# Designing a minibinder against a Mov34/MPN/PAD-1 family protein

The target is a Mov34/MPN/PAD-1 family protein from Gammaproteobacteria, possibly a single domain of it.

Target sequence: MDAITPENLKTMFEHGVRQYPQECCGMLFSNGGVHQATNIQQQLHEQNPEVYERGADMGYAFSISDIKLLANSFETPNPAVVIYHSHPDVGAYFSEEDKSKALFCGEPVYPVSYLVLDIRKGAPFGAKLFHFFDSDFHCTETFDEEGRRVNQLRTMST

Starting binder: MSDREDRIQERWRRRSRRAVRIAQELFDAIEALNPGLSEAMKVFIFQELVRAAYEAMAEEERR

Predicted structure:
Amino acid sequence: MDAITPENLKTMFEHGVRQYPQECCGMLFSNGGVHQATNIQQQLHEQNPEVYERGADMGYAFSISDIKLLANSFETPNPAVVIYHSHPDVGAYFSEEDKSKALFCGEPVYPVSYLVLDIRKGAPFGAKLFHFFDSDFHCTETFDEEGRRVNQLRTMST
Amino acid sequence: MSDREDRIQERWRRRSRRAVRIAQELFDAIEALNPGLSEAMKVFIFQELVRAAYEAMAEEERR
Repeated sequence: MDAITPENLKTMFEHGVRQYPQECCGMLFSNGGVHQATNIQQQLHEQNPEVYERGADMGYAFSISDIKLLANSFETPNPAVVIYHSHPDVGAYFSEEDKSKALFCGEPVYPVSYLVLDIRKGAPFGAKLFHFFDSDFHCTETFDEEGRRVNQLRTMST
Repeated sequence: MSDREDRIQERWRRRSRRAVRIAQELFDAIEALNPGLSEAMKVFIFQELVRAAYEAMAEEERR
């Protein structure tokens, strides 16, 4: 993903650190611009706990204004290409909850990849990018806490 | 990594963009007619509209 740079990863890490121990969320546009969204998961949980069973410490949700920003971007030359969120103290993996939000009947809801930020004890520990292919999301890129790619191919077993 | 995989990725992205655009247009109309909707209800409705758009596209493809 060429749109992800050390500079904008630093911005996203700082966002995750500020929101710790809650999840942060946002989007990355094709030109490398970052939109730091407001995670409204806690508000949704409090308004409708039977529908939104998780608080902001274990989930994220965009406001309707941020959903509209995301949706409108796909009709421009600078679309969102990544949705990012942070995992406080649990590592960068794409959970079943993350998948349930990203897929409808096995098809992606949005035409984006997902970046999961690993934030532990208020500090960045890296990130992983998840891309949809082969009917599921798979990790295709790994980044260190400096925002540099740490590709599994560099340590290849053949 | 093949041209086939590139075409699969392109088709999937195109379908997703279409579903989201349909949902956005319908949502704007619903929101305009129902100004008192809560944030939770707005988010829920948008998600259901994306779901309905996918179902309608699947129905059309079966014809």

All structures and binding outcomes here are computed predictions, untested by experiment.

## Variant 1: R21I, F44M and E55F

In the binder's first helix, R21 rests against target E75. In its second, F44 and E55 only graze target Y52 and F104, respectively. The R21I, F44M and E55F variant is predicted to interact far more weakly than the starting design, which is kept.

No reliable pose emerges, so there are no new contacts to inspect and no way to blame any one replacement.

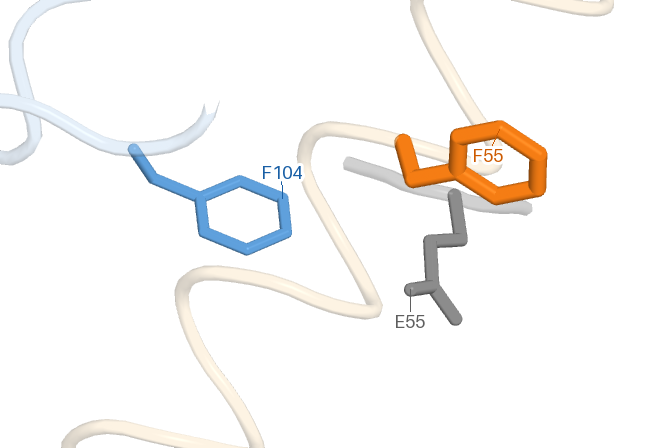
E55F near target F104, with the variant laid onto the earlier pose; old side chains are gray, new ones orange and target residues blue. Dashes in these pictures mark polar contacts in a single prediction; the text goes by what most predictions agree on, which may be fewer bonds.

## Variant 2: R15A, F27Y and Y54F

Binder R15 forms a salt bridge with target E107, and F27 lies against target I64 and K68. Binder Y54 touches target F104 and E107 and hydrogen-bonds to the P108 backbone. Together, R15A, F27Y and Y54F seem to diminish predicted affinity and are dropped.

Y27 keeps the old contacts, but A15 makes none that last, and F54, lacking the hydroxyl, retains only target E107. Losing the polar links to this loop may be responsible, though the effects cannot be separated.

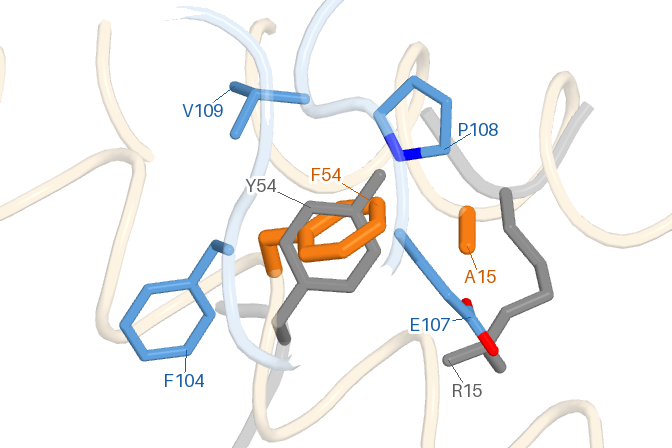
Y54F and R15A beside target F104, E107, P108 and V109.

## Variant 3: V43I

Binder V43, in the second helix, touches target I67. V43I improves predicted binding and becomes the best design so far.

I43 keeps that contact and also reaches target L44, although binder F46 loses touch with target I64. The extra carbon probably fills this hydrophobic patch more completely.

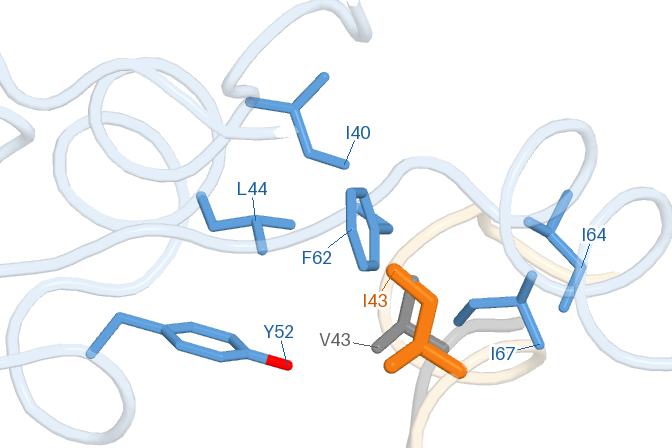
V43I among target I40, L44, I64 and I67.

## Variant 4: R13Y, R17K and I43A

Binder R13 and R17 both lean on target P111, and R17 also meets target F74. Binder I43 sits against target L44 and I67. With R13Y, R17K and I43A, the modelled interaction is much weaker than in the best design so far, and the variant is discarded.

Its pose is uncertain. Alanine would strip away the packing just gained at position 43, a plausible cause, but the other replacements may contribute.

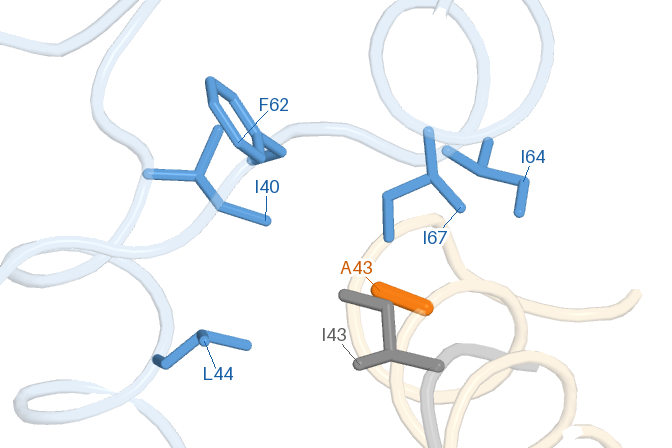
I43A near target L44, I64 and I67.

## Variant 5: R15M, R17K and E39Y

Binder R15 pairs with target E107, and R17 touches target F74 and P111. In the second helix, binder E39 lies against target I40 and I64 and hydrogen-bonds to the I64 backbone. R15M, R17K and E39Y seem to diminish predicted affinity sharply, and none is kept.

Again the binder cannot be placed with confidence. Methionine cannot form the salt bridge, and tyrosine may fit poorly where glutamate meets the backbone. R17K, shared with variant 4, is also a suspect.

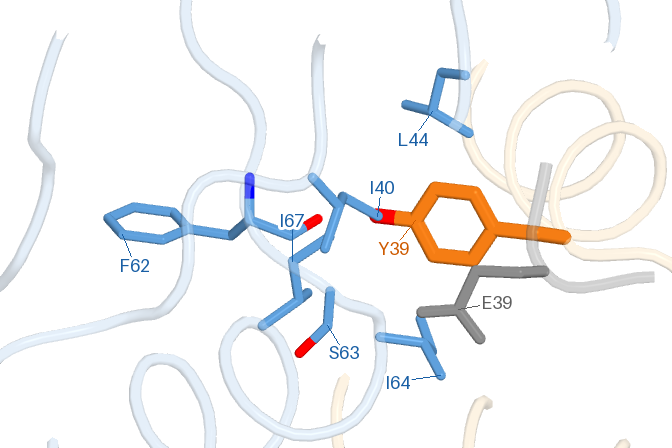
E39Y near target I40, S63 and I64, with the variant laid onto the earlier pose.

## Variant 6: Y54L

Binder Y54 now touches target E107 and P108 and hydrogen-bonds to the P108 backbone. Y54L improves computed binding and is carried forward with V43I.

L54 gives up that bond and settles against target F104 and V109. Elsewhere, binder S16 trades its hydrogen bond to the target V109 backbone for contact with Y110, and binder I43 reaches target I64. A compact aliphatic side chain apparently suits this nonpolar loop surface well enough to outweigh the lost bonds.

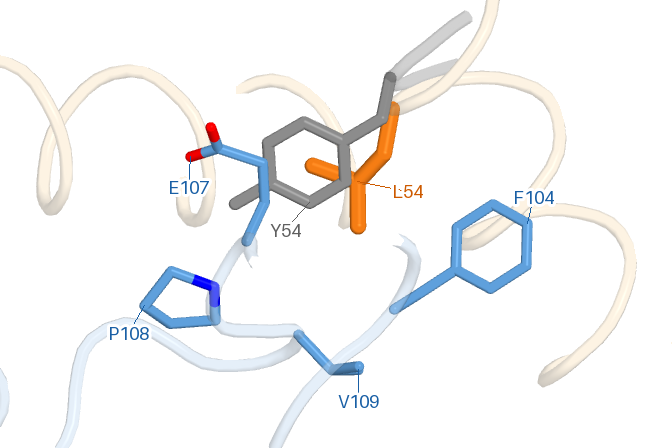
Y54L beside target F104, E107, P108 and V109.

## Variant 7: V20L

Binder V20, in the first helix, nestles against target A71, F74 and Y110. The V20L variant's predicted interaction is about as strong as that of the best design so far, so valine stays.

L20 touches the same residues, while small contacts elsewhere come and go. The added carbon finds no new partner, suggesting that valine already covers this patch adequately.

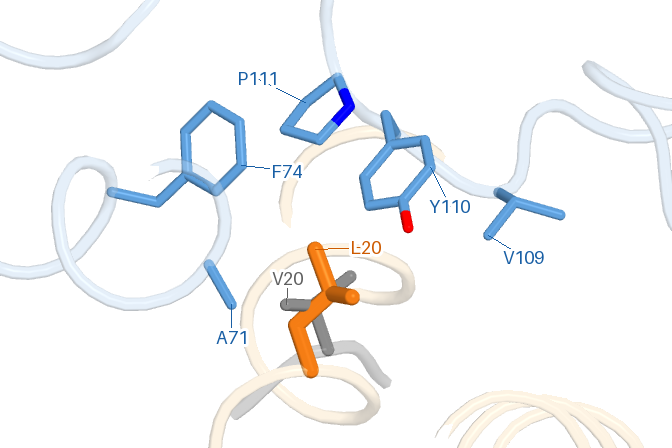
V20L against target A71, F74 and Y110.

## Variant 8: R13K, R51K and A58I

Binder R13 touches target P111 and hydrogen-bonds to H131. In the second helix, R51 rests on target F104, and A58 has no stable partner. R13K, R51K and A58I seem to enhance predicted affinity, and all join the best design so far.

Both lysines keep the packing of the arginines, though K13 loses the hydrogen bond. I58 newly reaches target E107, presumably along its carbon stem. That added contact could explain the gain, but no variant tests it alone.

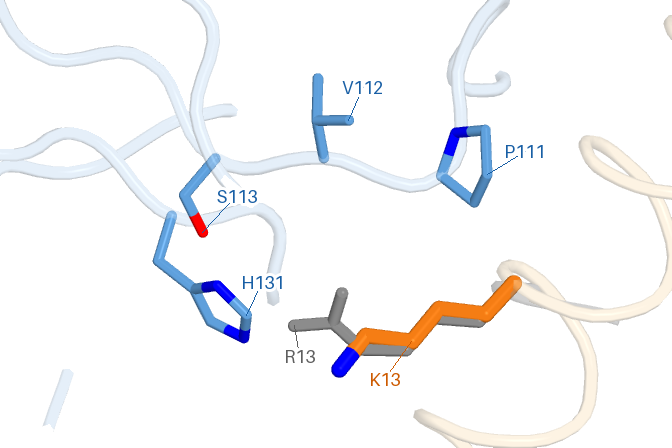
R13K near target P111, V112, S113 and H131.

## Variant 9: Q24T

Binder Q24, in the first helix, only brushes target K68, A71 and N72. Q24T has essentially no effect on predicted binding and is not adopted.

T24 stays at the fringe of target A71 and N72, so the position probably contributes little with either residue. A salt bridge appears between binder D28 and target K68 without evident benefit.

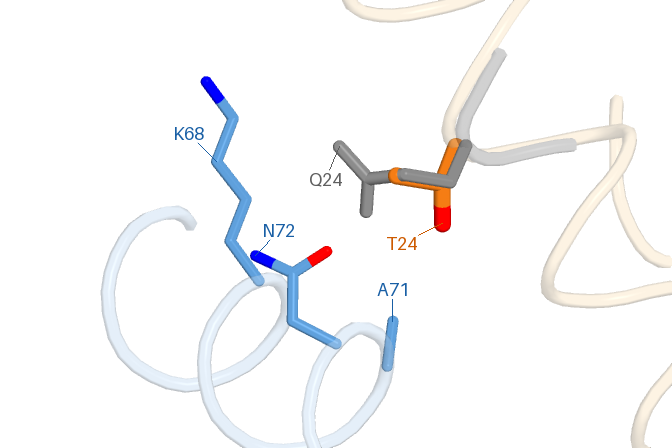
Q24T facing target K68, A71 and N72.

## Variant 10: L54V

Binder L54 currently lies against target F104. The L54V variant roughly keeps the modelled interaction strength of the best design so far, and leucine is retained.

The shorter V54 merely skims target F104, E107 and P108, while binder E55 picks up target C105. Close packing at position 54 therefore seems dispensable here, and part of leucine's earlier benefit may have come from removing the bulky tyrosine.

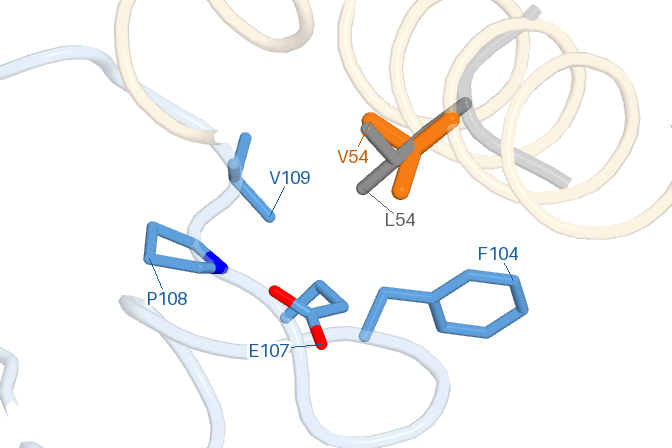
L54V beside target F104, E107, P108 and V109.

## Variant 11: K13L, V20F and K51N

Binder K13 touches target P111, V20 meets target A71, F74 and Y110, and K51 rests on target F104. K13L, V20F and K51N seem to diminish computed affinity and are rejected.

Each new residue keeps the old partners, but the neighbours shift. Binder W12 loses target P111, while S16 loses target Y110 and moves its hydrogen bond from the target P108 backbone to V109. The large F20 may nudge the helix, although these contacts do not establish a cause.

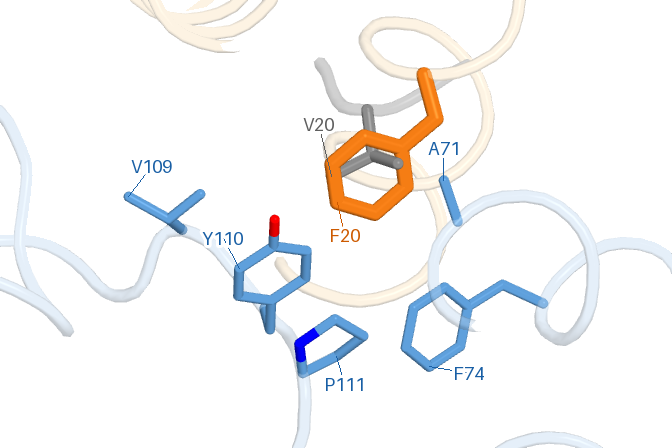
V20F against target A71, F74 and Y110.

## Variant 12: R17D, V20I and E31D

Binder R17 lies on target F74, V20 touches target A71, F74 and Y110, and E31 forms a salt bridge with target K68. The combination of R17D, V20I and E31D greatly weakens predicted binding and is set aside.

I20 preserves its contacts, but D17 scarcely reaches the target and D31 loses the salt bridge, although binder D28 now pairs with target K68. The aspartates may simply be too short, and D17 also puts a negative charge near target E75. No replacement is isolated here.

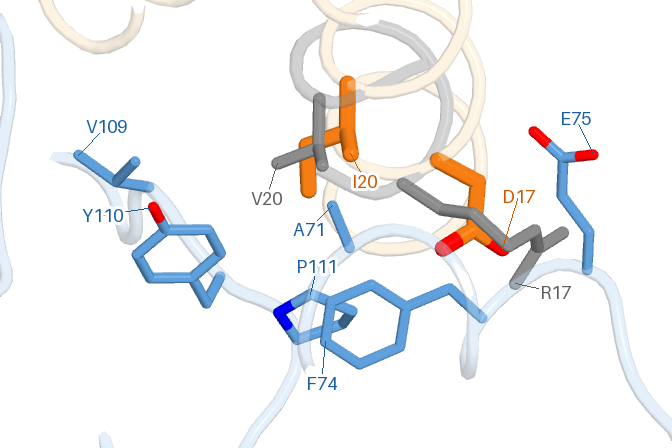
V20I and R17D near target A71, F74, E75, Y110 and P111.

## Variant 13: R17Y

Binder R17, whose partner is target F74, now changes alone. The R17Y variant's predicted interaction loses strength against the best design so far, so arginine stays.

Y17 touches target F74, E75 and P111, but binder Q9, R21 and I58 lose packing against target H131, E75 and E107, respectively. The large ring may gain local contact at the expense of the wider fit.

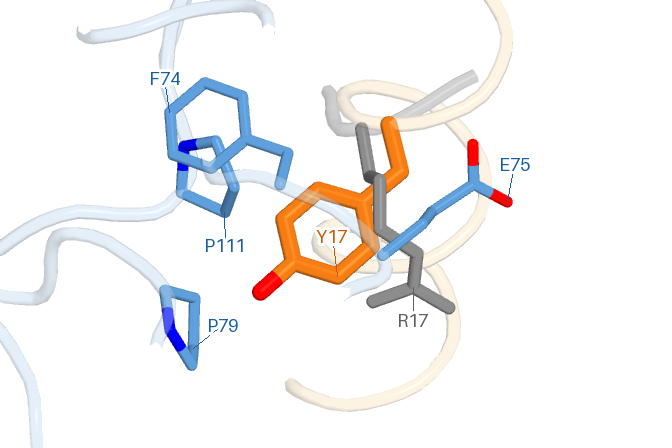
R17Y beside target F74, E75 and P111.

## Variant 14: E55Q

Binder E55, in the second helix, grazes target F104 and C105. E55Q seems to leave predicted affinity intact and is not taken up.

Q55 makes only glancing contact with target F104. The negative charge probably matters little at this edge of the interface.

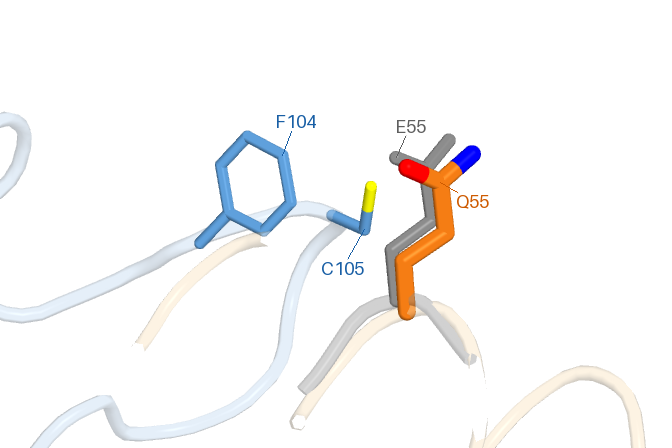
E55Q near target F104 and C105.

## Variant 15: R15M, Q24L and L54F

Binder R15 lies along target E107 and forms a salt bridge with it. Binder Q24 skims target K68, A71 and N72, and L54 touches target F104. Together, R15M, Q24L and L54F weaken modelled binding and are dropped.

L24 now presses against the residues that glutamine skimmed, and F54 spreads over target F104, E107 and V109. However, M15 has no lasting partner, and binder I58 loses target E107. As in variant 2, the missing salt bridge and the ring at position 54 are both possible causes.

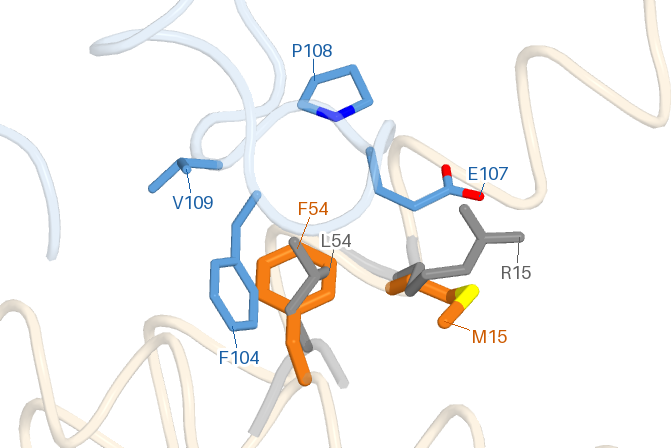
L54F and R15M beside target F104, E107, P108 and V109.

## Variant 16: R17W

Tryptophan replaces binder R17, which rests against target F74. The R17W variant is predicted to interact more weakly than the best design so far and is not kept.

W17 touches target F74 and E75 and hydrogen-bonds to the F74 backbone, so the contacts do not explain the decline. As with tyrosine, the ring may be too bulky for this site.

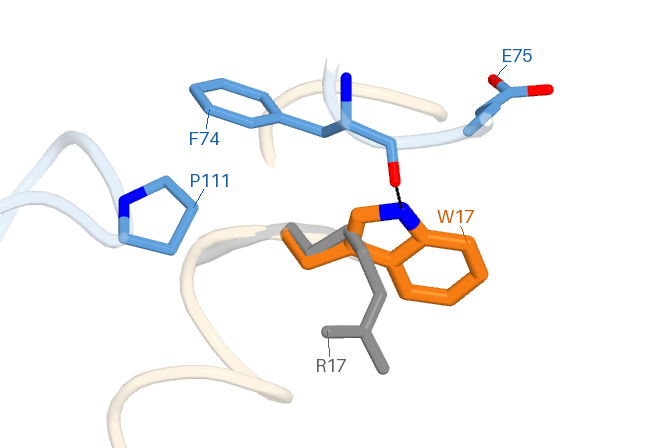
R17W beside target F74, E75 and P111.

## Variant 17: R17H

Histidine replaces binder R17 at the same contact with target F74. R17H seems to leave computed affinity about unchanged, and arginine is retained.

H17 touches target F74 and E75 and hydrogen-bonds to both, in the case of F74 through the backbone. A smaller, polar ring apparently fits where larger ones do poorly, though its extra bonds bring no clear gain.

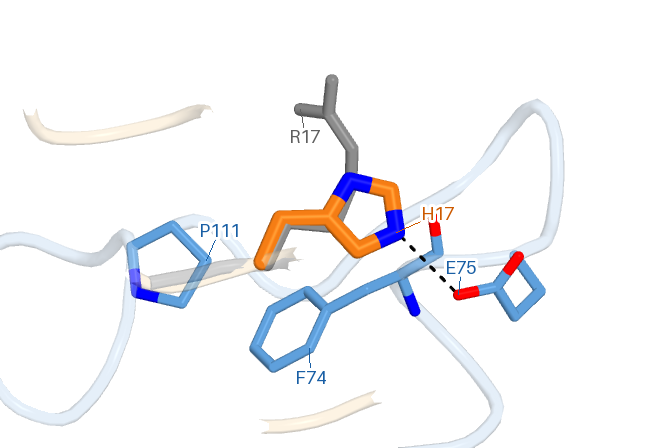
R17H beside target F74, E75 and P111.

## The resulting design

The best design overall is variant 8, carrying R13K, V43I, R51K, Y54L and A58I. It has a confidently modelled interface and is predicted to bind far better than the starting design.

Final binder: MSDREDRIQERWKRRSRRAVRIAQELFDAIEALNPGLSEAMKIFIFQELVKAALEAMIEEERR

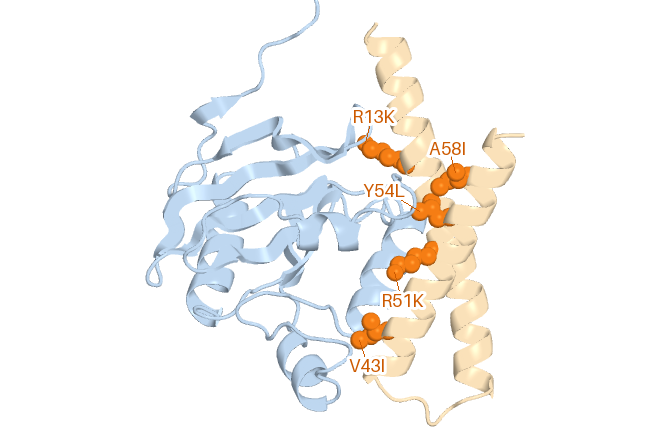
The whole final complex, with the target pale blue, the binder pale orange and side chains that differ from the start as orange spheres.

## What this target wants from a binder

The predictions favor aliphatic side chains on the binder's second helix, most clearly isoleucine at 43 against target I64 and I67, and leucine or valine at 54 near target F104. They also favor K13, K51 and I58, though only as a group.

On the first helix, they favor valine or leucine at 20 against target A71, F74 and Y110, and arginine or histidine at 17 beside target F74. Keeping binder R15 and E31, which pair with target E107 and K68, and E39, which bonds to the target I64 backbone, also looks prudent. Every variant replacing one of these fares worse, though always alongside other replacements.

Binder Q9, W12 and S16 hold the target region around P108 to P111, H131 and F132, while binder F27, K42 and F46 cover target I64, I67 and K68. These positions carry much of the modelled interface, but none is tested alone. Binder positions 24 and 55 tolerate the modest polar replacements tried.

The predictions argue against tyrosine or tryptophan at binder position 17 and tyrosine at 54. More tentatively, they disfavor phenylalanine at 20 or 54, alanine at 43, and lysine or aspartate at 17. Added bulk can make more contacts with this target while still lowering predicted affinity.